# Side-chain changes in a minibinder against a Kitasatospora UTRA domain

An exposed β-strand edge poses two chemical problems at once: its backbone needs hydrogen-bond partners, and the mixed apolar and charged side chains beside it need a complementary cover. The UTRA domain-containing protein from Kitasatospora presented such a site to a 68-residue minibinder. All structures and outcomes described here were computed, and none was measured.

Target sequence: MRTLLDPDRDWPYPTGDGAMGSSRADADLAARLRVPVGTRLRWRRDECLDPDSRPSHLVTTWWVGERARTWHQSSAEAQLHHLTAAEGDQLGLPHGVPAWLIQRTRYSSTGRPVETADMVLPTDRWRIRLR

Starting binder: MRWRDFTREDRAILRMAREIMQSFAEAQREEERRNGGRSRRRETLKLWLWRDEDGKLKLAWTITREPR

Backbone model:
């Protein structure tokens, strides 16, 4: 049975081992966040777990400075992706398995990007539902 | 290109687009029922599809909360 996911909401269940850190924006992240290339970003990676505590999907989020608590608009782009070996290991799946890659950016009321995220969701486990 | 030229991957993207549109409409109706039709929450959905330079079908959408 496939699990319904609302990619526009934060994951409401526990996460597994995660990671946090800092990095410099490459060209892609700089464009998504509308900052110069090389801007210091904070990031967080979440191994999201389903209610049975199995890995369900992966989310990596980037932002500048303090993370915003609210947003006014979100935009997302989706494509099919093939799991890397690292993604497969974290999800308990072989590499090369099809997954949704959803790139989501959230904006303030003034239209400034406040965070951007990559979401990797195995296609056989998920149906997408807003709200 | 015609609909019969859609790959299995294309059809998956199109299914996601349909699910997004249907679930957004359902969520809007549920919000109206819950609030007795009073709250006209100003969320709008825009969605579009295109093929990139590699011929892969891409999907994007935006959800906006309108100012009062």
């Amino acid at each position: 049975m496939r699990t319904l996911l609302d990619p526009d909401r934060d994951w409401p269940y526990p996460t597994g081992d995660g990671a946090m850190g800092s990095s410099r924006a490459d060209a892609d992240l700089a464009a998504r966040l509308r900052v110069p290339v090389g801007t210091r970003l904070r990031w967080r990676r979440d191994e999201c777990l389903d209610p049975d505590s199995r890995p369900s999907h992966l989310v990596t989020t980037w932002w500048v400075g303090e993370r915003a608590r609210t947003w006014h608009q979100s935009s997302a782009e989706a494509q099919l992706h093939h799991l890397t070996a690292a993604e497969g290991d974290q999800l308990g799946l072989p590499h090369g398995v099809p997954a949704w890659l959803i790139q989501r950016t959230r904006y303030s009321s003034t239209g400034r990007p406040v965070e951007t995220a990559d979401m990797v969701l195995p296609t056989d486990r998920w149906r997408i539902r807003l709200r | 290109m015609r609909w019969r030229d859609f790959t299995r991957e294309d059809r998956a993207i199109l299914r996601m687009a349909r699910e997004i549109m249907q679930s957004f409409a359902e969520a809007q109706r549920e919000e109206e029922r819950r609030n007795g039709g009073r709250s006209r929450r100003r969320e709008t959905l825009k969605l579009w599809l295109w093929r990139d330079e590699d011929g892969k079908l891409k999907l994007a959408w935006t959800i906006t909360r309108e100012p009062r």

In the starting model, the binder's second strand paired with the target strand between H72 and A78, while its first helix lay across target W100, I128 and L130. Each step made one change to the template, meaning the best design up to that point.

## Step 1: L59E

With L59E engineered into it, the binder was predicted to be a far looser partner. Binder L59, in the second strand, had shared a backbone hydrogen bond with target A78, and the variant could not be placed reliably. Glutamate can make the same bond, so its charge or lower strand propensity may have unsettled the strand itself.

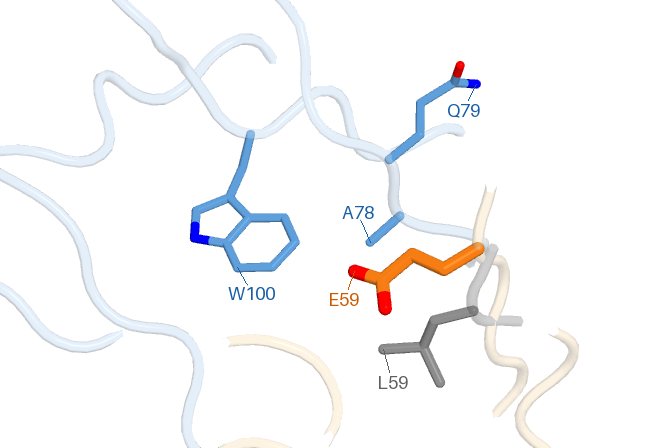
L59E beside target A78, Q79 and W100, with the old side chain gray, the new one orange and target residues blue. In every panel, a dashed line is a polar contact in that particular model; the text counts only contacts that most of the models share.

## Step 2: S23D

The S23D variant's predicted engagement with the target faded. On the binder helix, S23 had rested against target R129 and hydrogen-bonded to the backbone of L130. No dependable complex emerged with aspartate, which is larger and cannot donate a side-chain hydrogen bond, and so probably suited this close approach poorly.

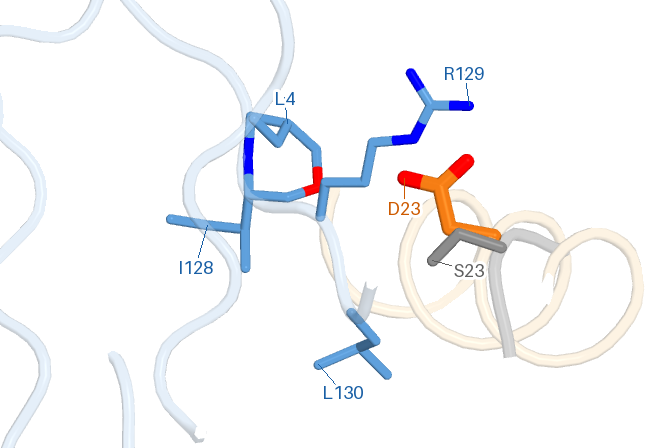
S23D with target L4, I128, R129 and L130.

## Step 3: I63E

I63E reduced modelled engagement relative to the template. Binder I63 had joined the strand pairing at target S74 while its side chain touched D8 and L130. The variant's position was uncertain, but a carboxylate between an acid and a leucine would plausibly suffer both repulsion and loss of hydration.

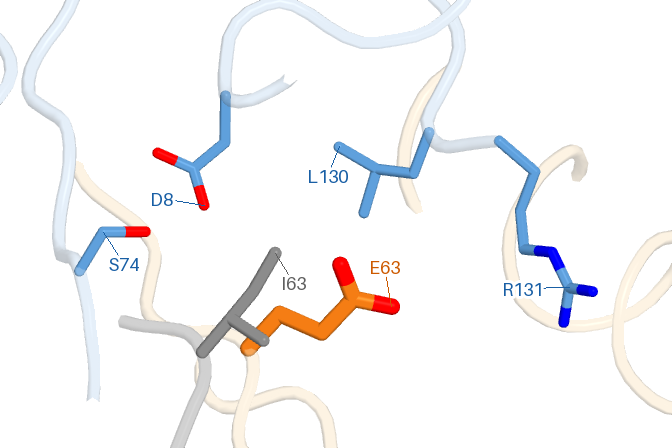
I63E among target D8, S74, L130 and R131.

## Step 4: M16I

Introducing M16I gave the target a looser partner in the prediction. M16 had reached from the binder helix to target A78, W100 and I128. No convincing arrangement was found for isoleucine, suggesting that this patch needed methionine's reach and flexibility as well as its apolar character. The starting design remained the template.

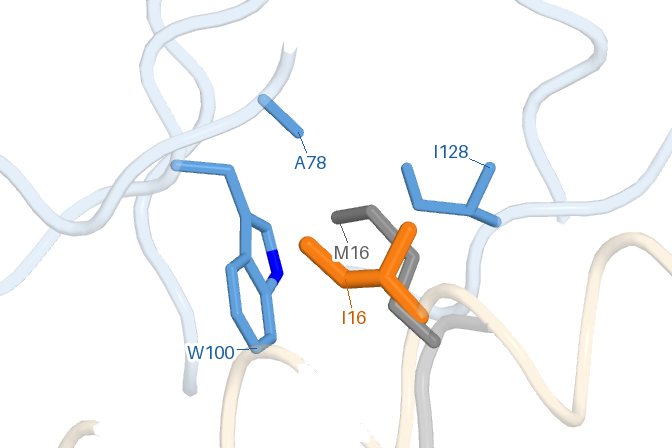
M16I facing target A78, W100 and I128.

## Step 5: I20Y

Computed engagement held steady with I20Y, and the change was not kept. Helix residue I20 had contacted target L130, whereas tyrosine lay against P7 and hydrogen-bonded to D8. Binder W61 also gained a bond to D8, but binder E19 lost its salt bridge to target R127. Such gains and losses may have cancelled.

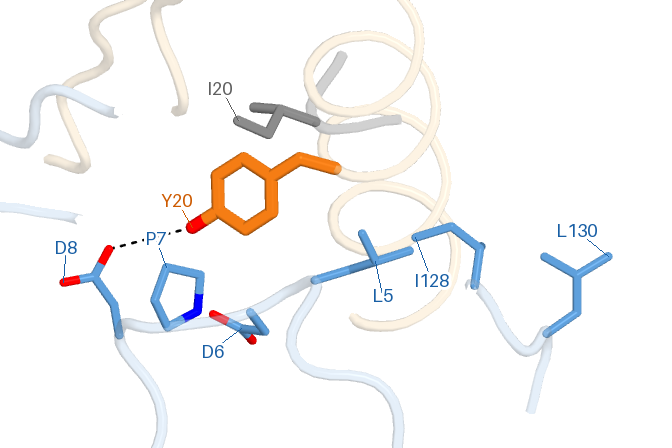
I20Y near target P7, D8, I128 and L130.

## Step 6: A12M

A12M improved predicted engagement and entered the template. Alanine at this helix position had touched only target W100; methionine also reached L80 and T123. The longer apolar chain probably covered surface that alanine had left open, outweighing a lost contact between binder I13 and target Q79.

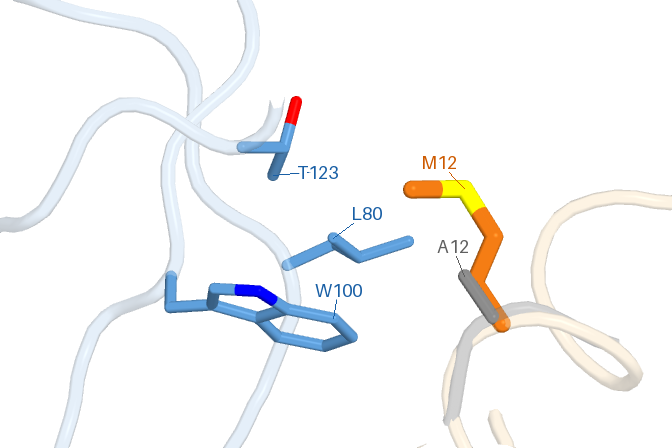
A12M with target L80, W100 and T123.

## Step 7: W50Y

Once W50Y was built in, the binder was predicted to be a tighter partner, and the change was carried forward. On the first strand, tyrosine preserved tryptophan's contact with target E77 and added a hydrogen bond to it. Other contacts shifted too: binder K56 replaced K58 in bonding to target Q79, and binder I13 and I20 met target Q79 and I128, respectively. The benefit could have come from the new bond or from resettling around a smaller ring.

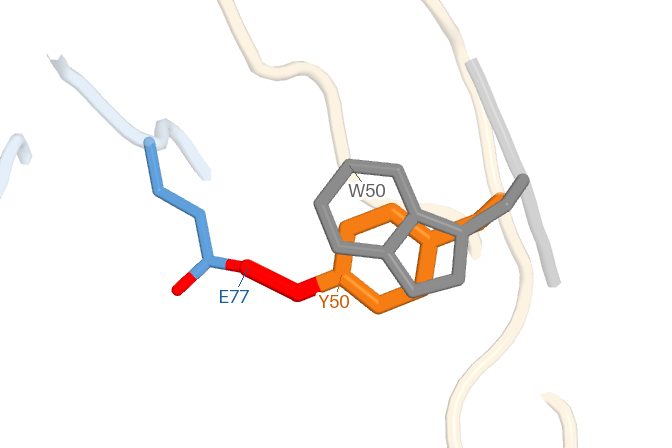
W50Y beside target E77.

## Step 8: E19L

The E19L variant's modelled engagement faded sharply, so glutamate stayed. Binder E19 had formed a salt bridge from the helix to target R127, while leucine found no lasting partner. The size of the loss suggested that this charge pair mattered, and that contacts regained by binder K58 and R65 were no substitute.

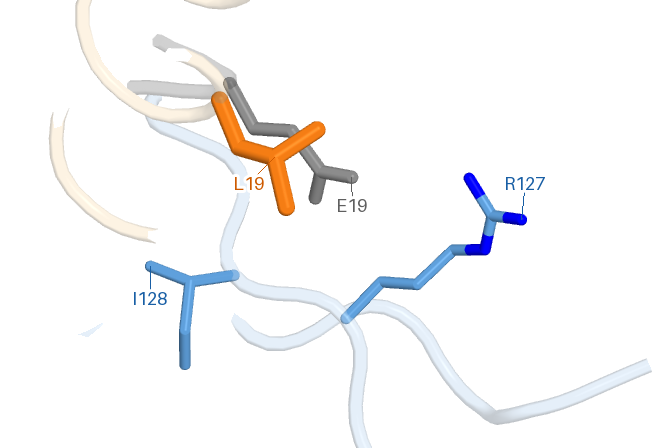
E19L opposite target R127 and I128.

## Step 9: W61M

The computed effect of W61M was a large reduction in engagement. From the binder's second strand, tryptophan had spanned target P7, A76, A78, I102 and L130. Methionine retained the backbone bond to A76 but touched only that residue of the five, apparently leaving a broad apolar hollow underfilled. The template kept W61.

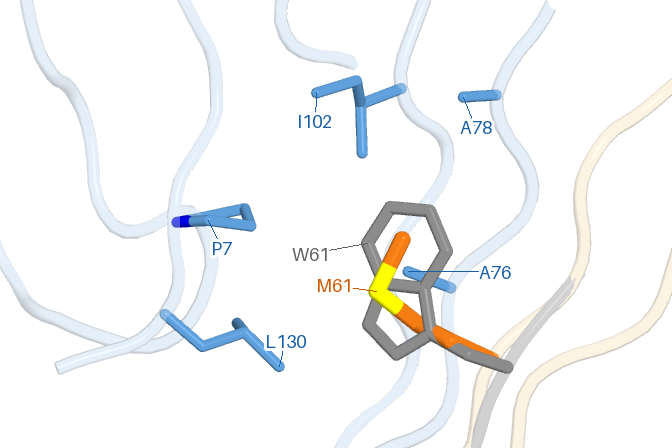
W61M among target P7, A76, A78, I102 and L130.

## Step 10: R65I

With R65I in place, the target was expected to find the binder a tighter partner, and this variant became the template. Near the end of the second strand, arginine had leaned on target H72 and made a backbone hydrogen bond to it; isoleucine only grazed H72. These contacts did not explain the gain, although isoleucine's preference for strands may have contributed.

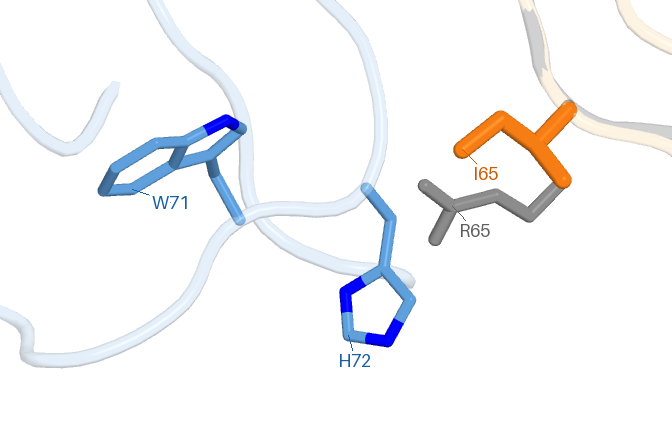
R65I next to target W71 and H72.

## Step 11: T64Y

Predicted engagement remained steady in the T64Y variant, which was set aside. Threonine on the second strand had scarcely reached target Q73, and tyrosine settled against it. Covering this polar side chain seemed to offer little.

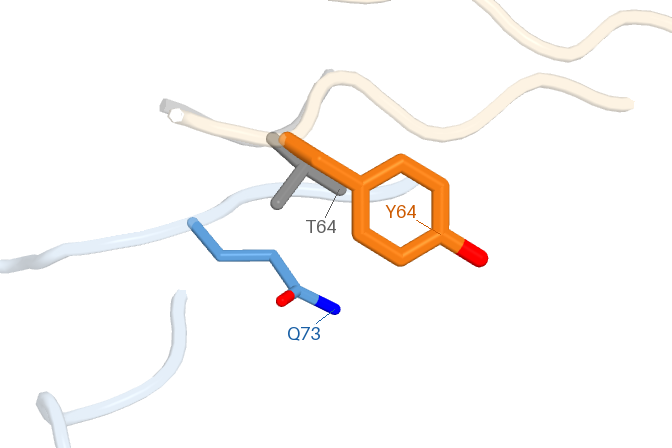
T64Y beside target Q73.

## Step 12: W61N

W61N greatly reduced modelled engagement relative to the template and was discarded. The binder's tryptophan had bridged the apolar group around target A76, I102 and L130, and with asparagine no trustworthy complex was obtained. Together with the methionine result, this pointed to a need for a large hydrophobic ring.

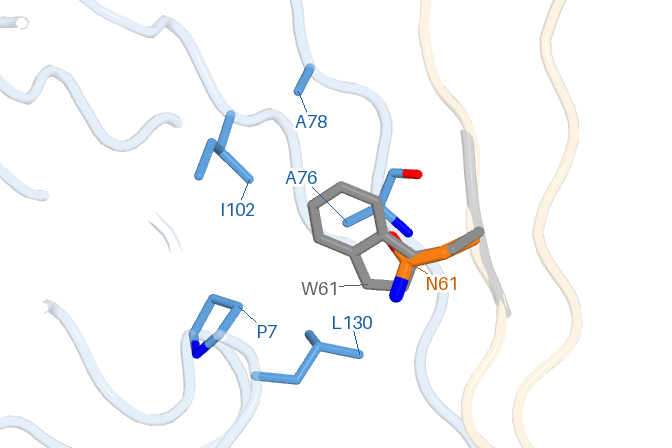
W61N with target P7, A76, A78, I102 and L130.

## Step 13: E53K

Engineering in E53K left the binder an essentially unchanged partner in the prediction, and the template stood. Neither residue made a persistent target contact from this binder loop, which probably explained why even a charge reversal was tolerated.

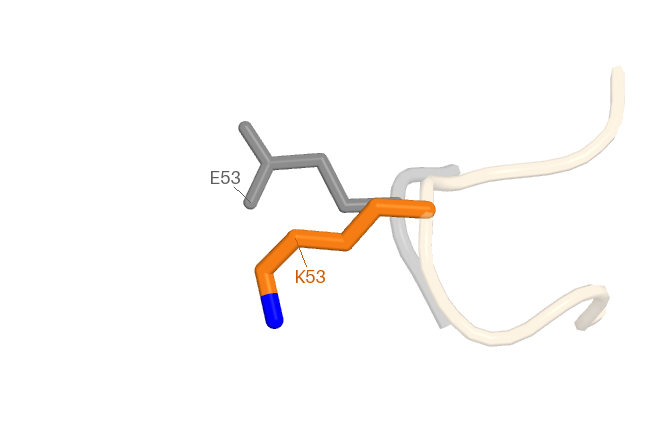
E53K, with no target residue near enough to be drawn.

## Step 14: I13V

The I13V variant's computed engagement stayed level, and isoleucine was retained. On the helix, valine still touched target W100 but no longer Q79, and binder M12 lost its contact with W100. The shorter apolar side chain appeared sufficient here.

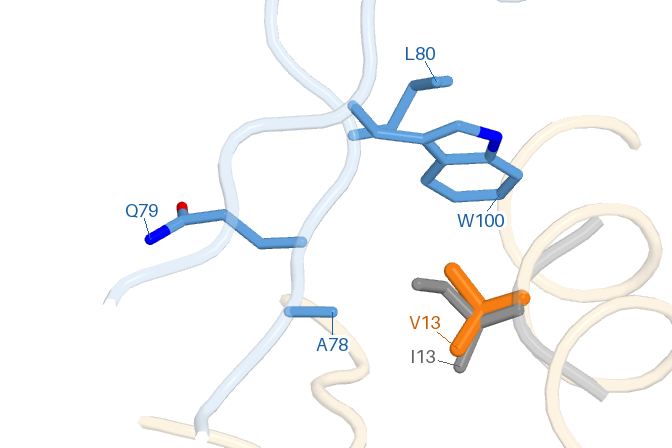
I13V near target A78, Q79, L80 and W100.

## Step 15: Y50V

Y50V gave predicted engagement comparable to the template's and was not adopted. Valine gave up both the packing and the hydrogen bond with target E77, while binder K58 formed a salt bridge to that residue. The tyrosine bond was thus dispensable: either lysine compensated, or the earlier gain had owed more to removing tryptophan's bulk.

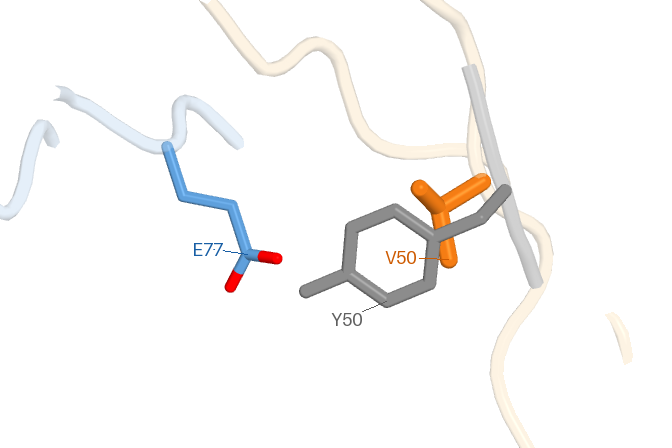
Y50V beside target E77.

## Step 16: I63M

Carrying I63M, the binder was expected to be neither a tighter nor a looser partner, so the template was unaltered. Methionine kept the backbone bond to target S74 and the contacts with L130 and R131, though not with D8. Set against the glutamate result, this suggested that apolar character mattered more than exact shape at this strand position.

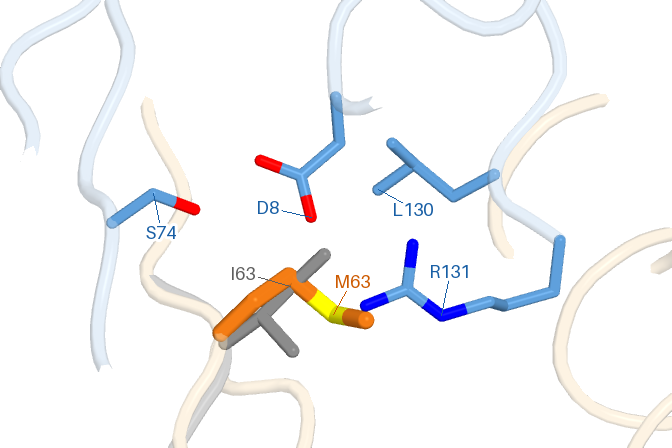
I63M among target D8, S74, L130 and R131.

## A12M+W50Y+R65I

The best design overall combined A12M+W50Y+R65I. Its predicted binding ranked far above that of the start, and its interface was modelled with confidence.

Final binder: MRWRDFTREDRMILRMAREIMQSFAEAQREEERRNGGRSRRRETLKLWLYRDEDGKLKLAWTITIEPR

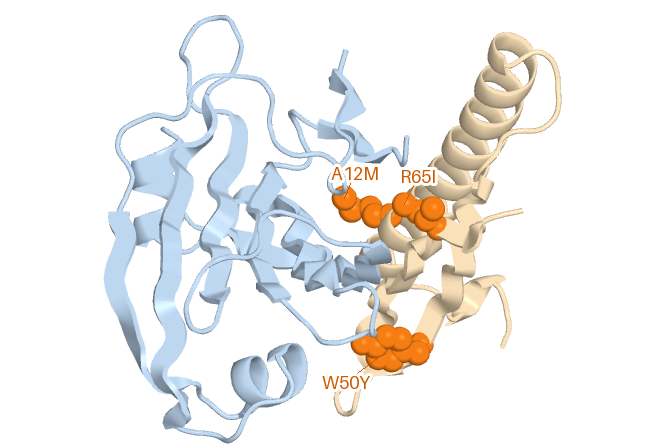
The whole final complex, with the target pale blue, the binder pale orange and the side chains of A12M+W50Y+R65I as orange spheres.

The predictions favored a binder whose strand paired with target A78, A76 and S74 through positions 59, 61 and 63. Along that strand they preferred leucine to glutamate at 59, tryptophan at 61, an apolar residue such as isoleucine or methionine at 63, and isoleucine to arginine at 65. On the helix they favored methionines at 12 and 16 around target W100, glutamate at 19 opposite target R127, and serine at 23 against the backbone of target L130. At binder position 50, tyrosine ranked above tryptophan, and valine served about as well as tyrosine.

Binder positions 13, 20, 53 and 64 each tolerated the one alternative tried. The changes to avoid, by these predictions, were acids at 23, 59 or 63, a shorter branched residue at 16, an apolar replacement for the charge at 19, and smaller side chains in place of the tryptophan at 61.